# Changes to a nanobody against a Phanerochaete carnosa CHRD domain-containing protein

The surface that the binder covered on the CHRD domain-containing protein of Phanerochaete carnosa consisted mostly of β-strands, with a few loop residues. It mixed hydrophobic side chains with polar and charged ones. The binder was a 119-residue nanobody, numbered here sequentially along its chain rather than by an antibody scheme.

Target sequence: MSHTAEGTIRAQGPNRFVANFIMPNGQLRSFVASIDPPTDNITTSTATLTWSDDNQLNGQDRYSGTLGADVTITLVRGPTMKGTLQEPVDPTQAIVGNGYWIIS

Starting binder sequence: EVQLVESGGGLVQPGRSLTLSCAASGFTVSTALMGWYRQAPGKQRELVAAINGDTTNYADSVKGRFTISRDNAKNSIYLQMNSLRPEDTALYYCARHVYDRLGILKAVWGQGTQVTVSS

Predicted complex (target, then binder):
Amino acid sequence: MSHTAEGTIRAQGPNRFVANFIMPNGQLRSFVASIDPPTDNITTSTATLTWSDDNQLNGQDRYSGTLGADVTITLVRGPTMKGTLQEPVDPTQAIVGNGYWIIS
Amino acid sequence: EVQLVESGGGLVQPGRSLTLSCAASGFTVSTALMGWYRQAPGKQRELVAAINGDTTNYADSVKGRFTISRDNAKNSIYLQMNSLRPEDTALYYCARHVYDRLGILKAVWGQGTQVTVSS
Repeated sequence: MSHTAEGTIRAQGPNRFVANFIMPNGQLRSFVASIDPPTDNITTSTATLTWSDDNQLNGQDRYSGTLGADVTITLVRGPTMKGTLQEPVDPTQAIVGNGYWIIS
Repeated sequence: EVQLVESGGGLVQPGRSLTLSCAASGFTVSTALMGWYRQAPGKQRELVAAINGDTTNYADSVKGRFTISRDNAKNSIYLQMNSLRPEDTALYYCARHVYDRLGILKAVWGQGTQVTVSS
């Protein structure tokens, strides 16, 4: 079973991003993560989080991602984030990192 | 000064409709992530609907019945609530979502307007 939530991905300098989502149950969940190699070109106007089990949106995780016209972030524990970059990247660039979920 | 003023609540029979309004001041709603939350007695506050630019999203329990909208000229958001049920009874809050200095999204609330759905 797949669930979705809407939010944004925002650069916080070249080494860090925060993705913020409003969950279907009204909670605000944020994924705070590093970016390797560094780039501040990861900001979206909107982003969609997709997951299958709420346990995936808790604690620490790692990710791989692709920056192009869109950003796609795939967390090892299963969730994905997709959004359209405000400034498209050409040629496409791979990124990796680790982060953690915050419930606000 | 930022203010959010909800109105339009009341007592209605099941199956009827209400429109909630939220007038905002001190910021521009057209560029803000806005939402409606509700809190029933003894329960946690929950998201009902959110609007960010052209994107809307809804709690599963209200999809197809409730519609969030924005009027930029009046700096206001609305919640059209159709086919109301007793379980929709709650204090409804307008919210503005802001980023803190670490980039984490937080909600700032209005005072709320009571909606009661009862025979």

At the start, most contacts came from the binder's CDR3 loop, between His97 and Lys106, with help from its framework residues Tyr37 and Leu47. Each variant was made from the best design so far, called the reference, and compared with it. All structures and binding outcomes here were computed, not measured.

1. K106P was flagged as probably binding far more loosely than the reference. In CDR3, the binder's Lys106 had rested against target Ser104, but with proline the binder could not be placed reliably. Proline restricts the backbone and removes its amide hydrogen, which may have disturbed the loop. The starting design remained the reference.

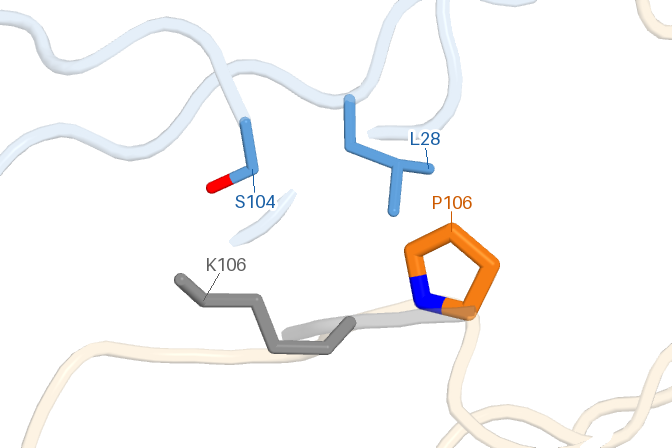
K106P laid onto the earlier design's pose near target Leu28 and Ser104, with the old side chain gray, the new one orange and the target's residues blue. In every panel, a dashed line is a polar contact in that particular model; a bond that most other predictions lack is treated as absent in the text.

2. The predicted outcome of H97W+K106T was a loss of binding. The binder's Trp97 lay against target Ile22 and Leu28, as histidine had, while its Thr106 gave up target Ser104 and only grazed Leu28. Target Ile22 gained a contact with binder Leu105 and lost one with binder Leu47. Either the bulkier ring or the shorter threonine could have been responsible, and neither was kept.

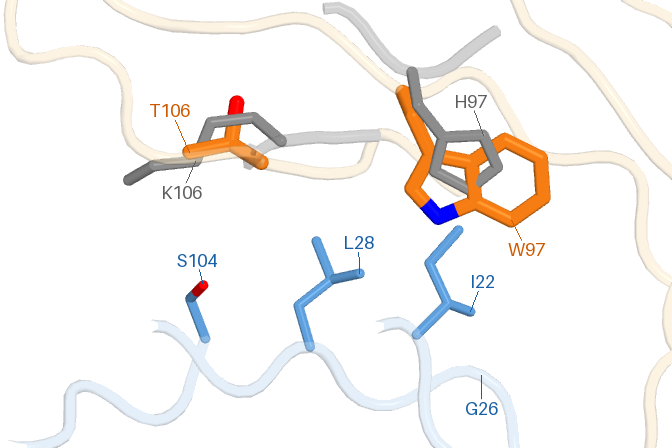
H97W+K106T with target Ile22, Gly26, Leu28 and Ser104.

3. Given H97M+L105N, the binder was expected to bind far worse. Its His97 had touched target Ile22 and Leu28, and its Leu105 had met target Asn20 through both packing and a backbone hydrogen bond. The variant had no dependable bound arrangement, so contacts could not show whether losing the ring or the hydrophobic leucine mattered more. Both changes were dropped.

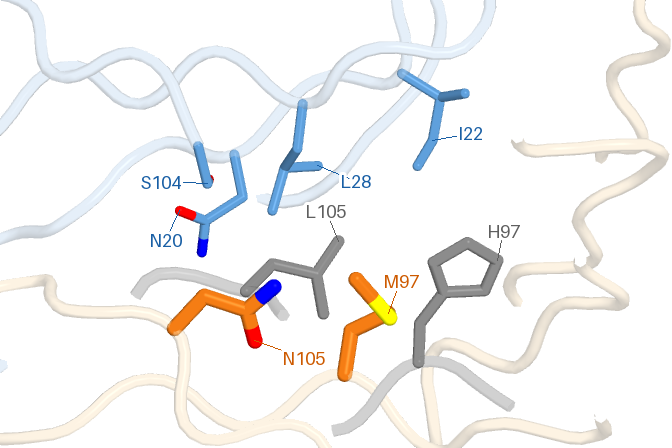
H97M+L105N near target Asn20, Ile22, Leu28 and Ser104.

4. In the N57K+L105T variant, the modelled hold on the target was much weaker. In CDR2, binder Lys57 pressed against target Glu6, which asparagine had hardly reached. Binder Thr105 kept the backbone bond to target Asn20, added another hydrogen bond to it and touched target Leu28. However, binder Leu47 left target Ile22, and binder Lys106 left target Ser104. Position 105 may need a larger, nonpolar side chain, though the paired change left this uncertain. The reference stood.

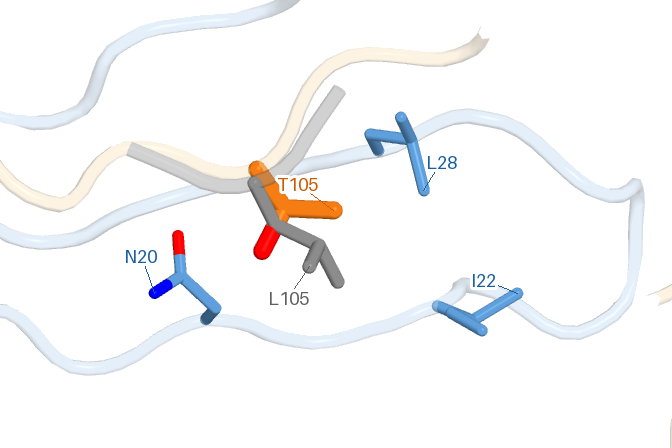
L105T with target Asn20, Ile22 and Leu28.

5. The I104H variant was predicted to associate with the target far less readily. The binder's Ile104, in CDR3, had made a hydrophobic contact with target Ile102, and histidine left no trustworthy model of the complex. A polar ring plausibly suited that nonpolar spot poorly, and isoleucine was retained.

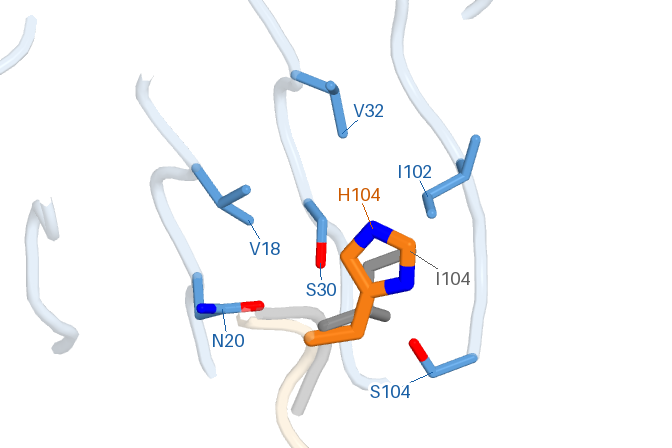
I104H among target Val18, Asn20, Ser30, Val32, Ile102 and Ser104.

6. H97F was computed to be a tighter binder than the reference. The binder's Phe97 covered target Ile22 and Leu28, as histidine had. In the framework, binder Tyr37 gained a hydrogen bond to the backbone of target Gly26, and binder Leu47 traded its contact with target Ile22 for a backbone-to-backbone bond with target Asn25. A less polar ring of similar size may have suited the two aliphatic side chains while letting the framework settle against the target's loop. H97F was carried forward.

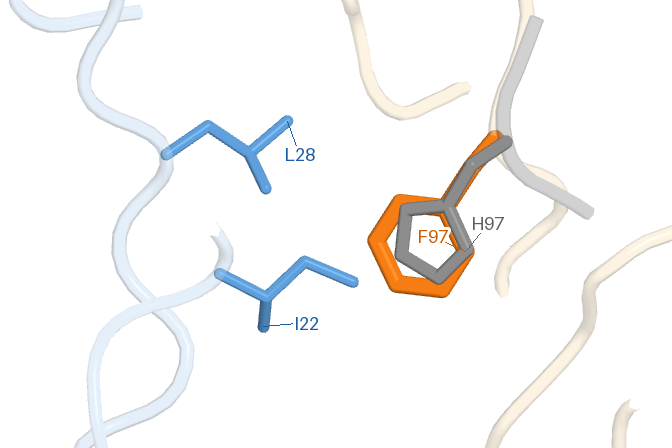
H97F beside target Ile22 and Leu28.

7. The predicted outcome of L102Y+K106R was no real change in binding. Binder position 102, in CDR3, kept its hydrogen bond to target Arg16, a backbone interaction that needs no particular side chain. Binder Arg106 formed a hydrogen bond to target Ser104, where lysine had simply rested against it. Both changes appeared tolerable, but neither was adopted.

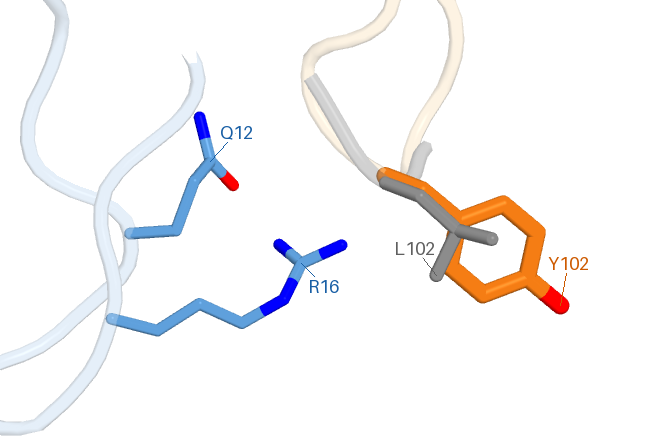
L102Y near target Gln12 and Arg16.

8. With Y99S+I104W, the binder was expected to bind much worse. In CDR3, Ser99 still touched target Arg10 but lacked tyrosine's hydrogen bond to target Thr8. Binder Trp104 reached target Val18 and Ser30 as well as isoleucine's partners, Val32 and Ile102. The binder's Leu33 and Leu47 gained packing, but the backbone bonds to target Asn25 and Arg16 disappeared, as did binder Lys106's contact with target Ser104. The large indole may have shifted the binder, although its effect was not isolated. The pair was discarded.

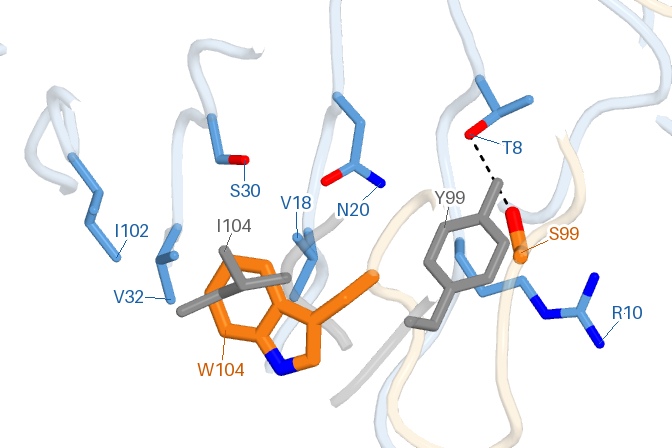
Y99S+I104W with target Thr8, Arg10, Val18, Ser30, Val32 and Ile102.

9. In the L102F variant, the modelled hold on the target was essentially unchanged. Binder Phe102 made the same backbone hydrogen bond to target Arg16 as leucine and tyrosine had. This single change supported the idea that the position contributed mainly through its backbone. The reference kept leucine.

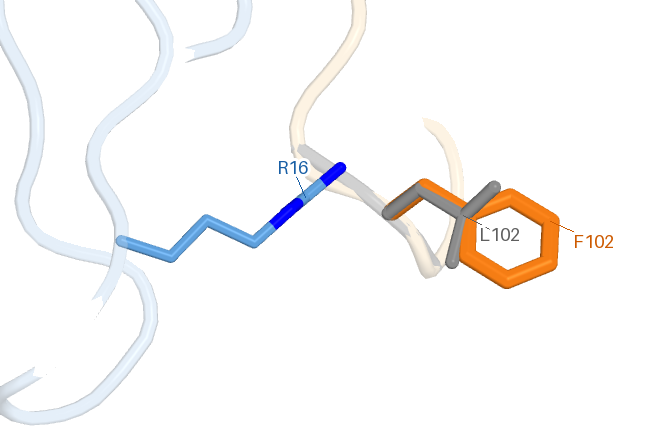
L102F beside target Arg16.

10. The I104L+L105H variant was predicted to associate much less readily. In the reference, binder Ile104 lay against target Val32 and Ile102, and binder Leu105 against target Asn20 and Leu28. No reliable placement emerged for the variant. Altered branching at 104, a polar ring at 105, or both may have spoiled the fit, and neither change was kept.

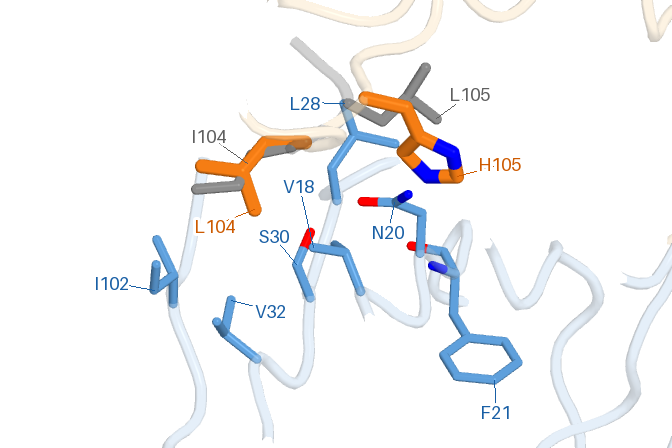
I104L+L105H among target Val18, Asn20, Leu28, Val32 and Ile102.

11. Y99D was flagged as probably binding far more loosely. Binder Tyr99 had hydrogen-bonded to target Thr8 and leaned on target Arg10, whereas aspartate formed a salt bridge with that arginine and a hydrogen bond to target Asn20. Binder Ile104 and Leu105 also gained contacts, while binder Leu47 lost its backbone bond with target Asn25. These contacts did not readily explain so large a loss. One possibility is that stripping water from the carboxylate cost more than the salt bridge returned. Tyrosine stayed.

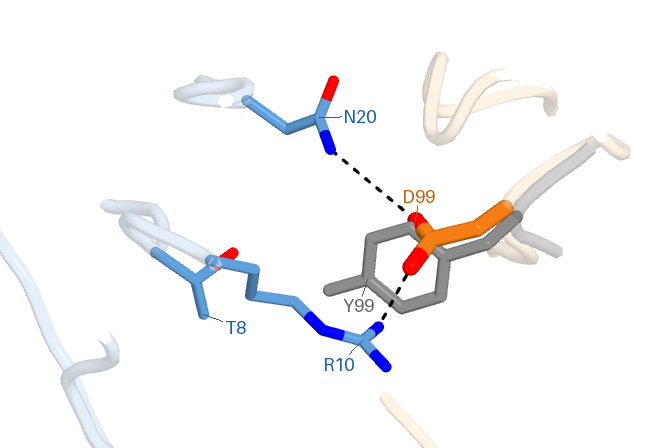
Y99D with target Thr8, Arg10 and Asn20.

12. The predicted outcome of L33W was a gain in binding. In CDR1, binder Leu33 had only brushed target Ile22, but tryptophan spread across target Gly7, Thr8 and Ile22. Glycine leaves a strand's backbone exposed, so a broad, flat ring probably filled space that leucine could not. Binder Leu47 returned to target Ile22 in place of its bond with Asn25, and binder Lys106 lost contact with target Ser104. L33W joined H97F in the reference.

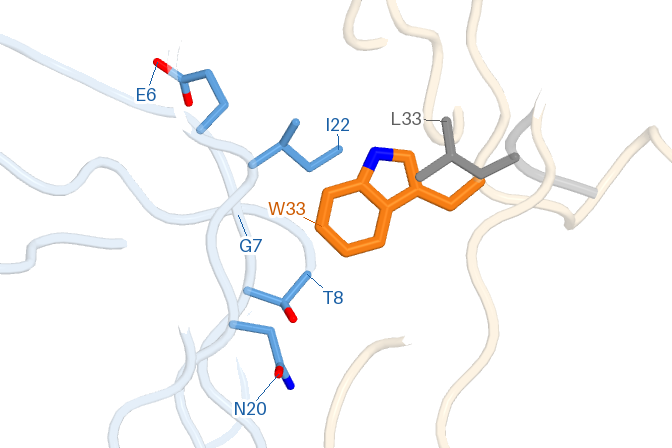
L33W near target Glu6, Gly7, Thr8, Asn20 and Ile22.

13. Given F97H+L105I, the binder was expected to bind better. The restored His97 still met target Ile22 and Leu28. Binder Ile105 kept leucine's contacts with target Asn20 and Leu28 and added a backbone hydrogen bond to target Ser104. Elsewhere, binder Trp33 reached target Asn20, binder Leu47 made a backbone-to-backbone bond with target Pro24, and binder Tyr37 touched target Ile22 while losing its bond to Gly26. Being β-branched, isoleucine favors an extended backbone and may have steadied CDR3, but neither change could be credited alone. Both were carried forward.

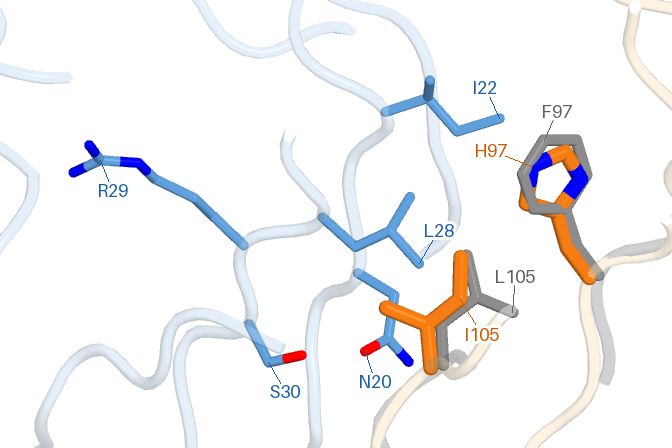
F97H+L105I with target Asn20, Ile22, Leu28, Arg29 and Ser30.

14. In the Y99T+L102V variant, the modelled hold was about the same. Binder Thr99 lost tyrosine's contacts with target Thr8 and Arg10 and scarcely reached Asn20, while binder Val102 preserved the backbone bond to target Arg16. Binder Ile104 shifted from target Val32 to Ser30, and binder Leu47 gained packing against target Pro24. Tyrosine thus seemed dispensable here, suggesting that aspartate's earlier penalty came from something it introduced, such as charge. The reference was unchanged.

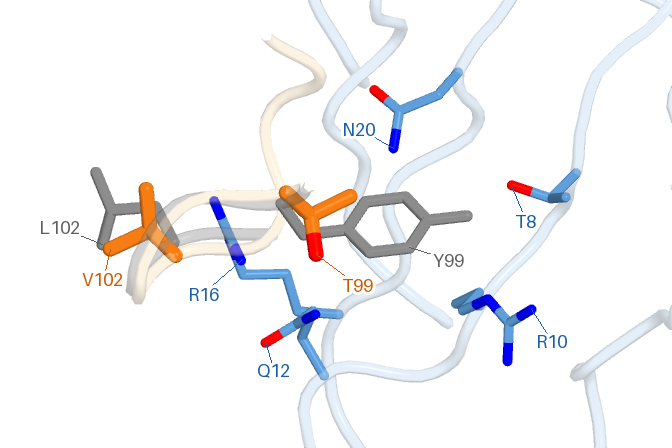
Y99T+L102V near target Thr8, Arg10, Gln12, Arg16 and Asn20.

15. The H97L variant was predicted to associate far less readily. Binder Leu97 touched target Ile22 and Leu28 just as histidine had, so the contacts did not explain the loss. Since histidine and phenylalanine had both served well, a flat ring may have mattered more than hydrophobicity alone. Histidine was retained.

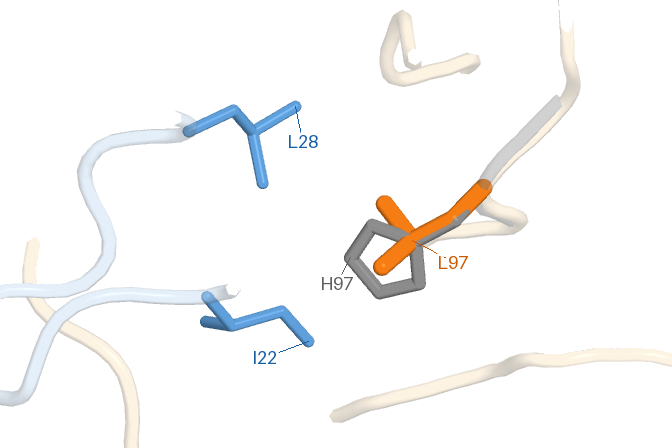
H97L beside target Ile22 and Leu28.

16. N57R+I105L was computed to bind more loosely than the reference. Binder Asn57 had rested on target Glu6, and arginine added a salt bridge there, along with packing and hydrogen bonds to target Thr4. Binder Leu105, however, lacked isoleucine's backbone bond to target Ser104. Binder Trp33 also exchanged target Asn20 for Thr8, and binder Ile104 left target Val32. The result fitted a preference for isoleucine at 105, although arginine could have carried its own cost. Neither change was kept.

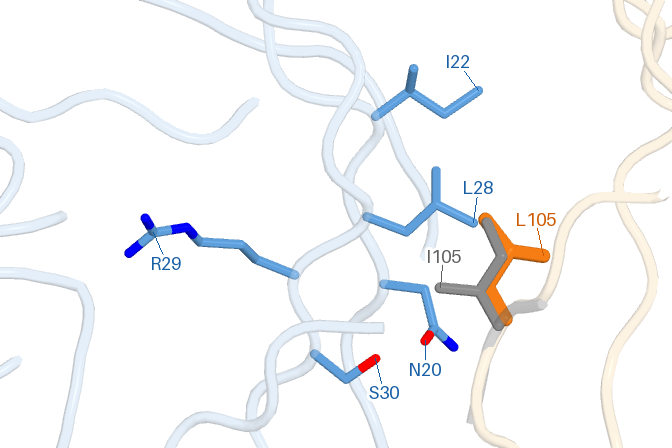
I105L with target Asn20, Ile22, Leu28, Arg29 and Ser30.

The best design overall was variant 13, which differed from the start by L33W+L105I, position 97 having returned to histidine. It was predicted to bind far better than the starting design, and its interface was modelled with confidence.

Final binder sequence: EVQLVESGGGLVQPGRSLTLSCAASGFTVSTAWMGWYRQAPGKQRELVAAINGDTTNYADSVKGRFTISRDNAKNSIYLQMNSLRPEDTALYYCARHVYDRLGIIKAVWGQGTQVTVSS

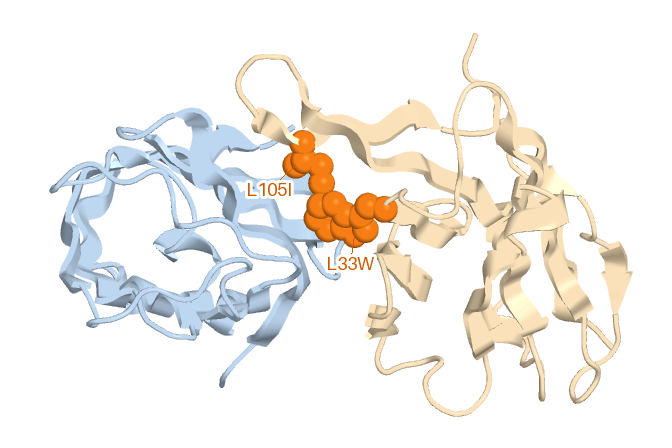
The whole final complex, with the target pale blue, the binder pale orange and the side chains of L33W+L105I as orange spheres.

For this target, the predictions favored a binder that covered target Ile22 and Leu28 while its CDR3 backbone hydrogen-bonded to target Arg16, Asn20 and Ser104. On the binder, that meant a broad tryptophan at 33 over target Gly7, a single flat ring such as histidine or phenylalanine at 97, isoleucine at 104 against target Val32 and Ile102, and an aliphatic residue, probably best isoleucine, at 105. Framework Tyr37 and Leu47 added contacts along the target's loop. Binder position 102 accepted varied side chains, and 99 and 106 tolerated threonine and arginine, respectively, in paired changes.

The predictions disfavored leucine at binder position 97, aspartate at 99, histidine at 104 and proline at 106. Polar residues at 105 and tryptophan at 97 or 104 also fared poorly, though only alongside other changes. New salt bridges were not enough to improve predicted binding in the variants that made them.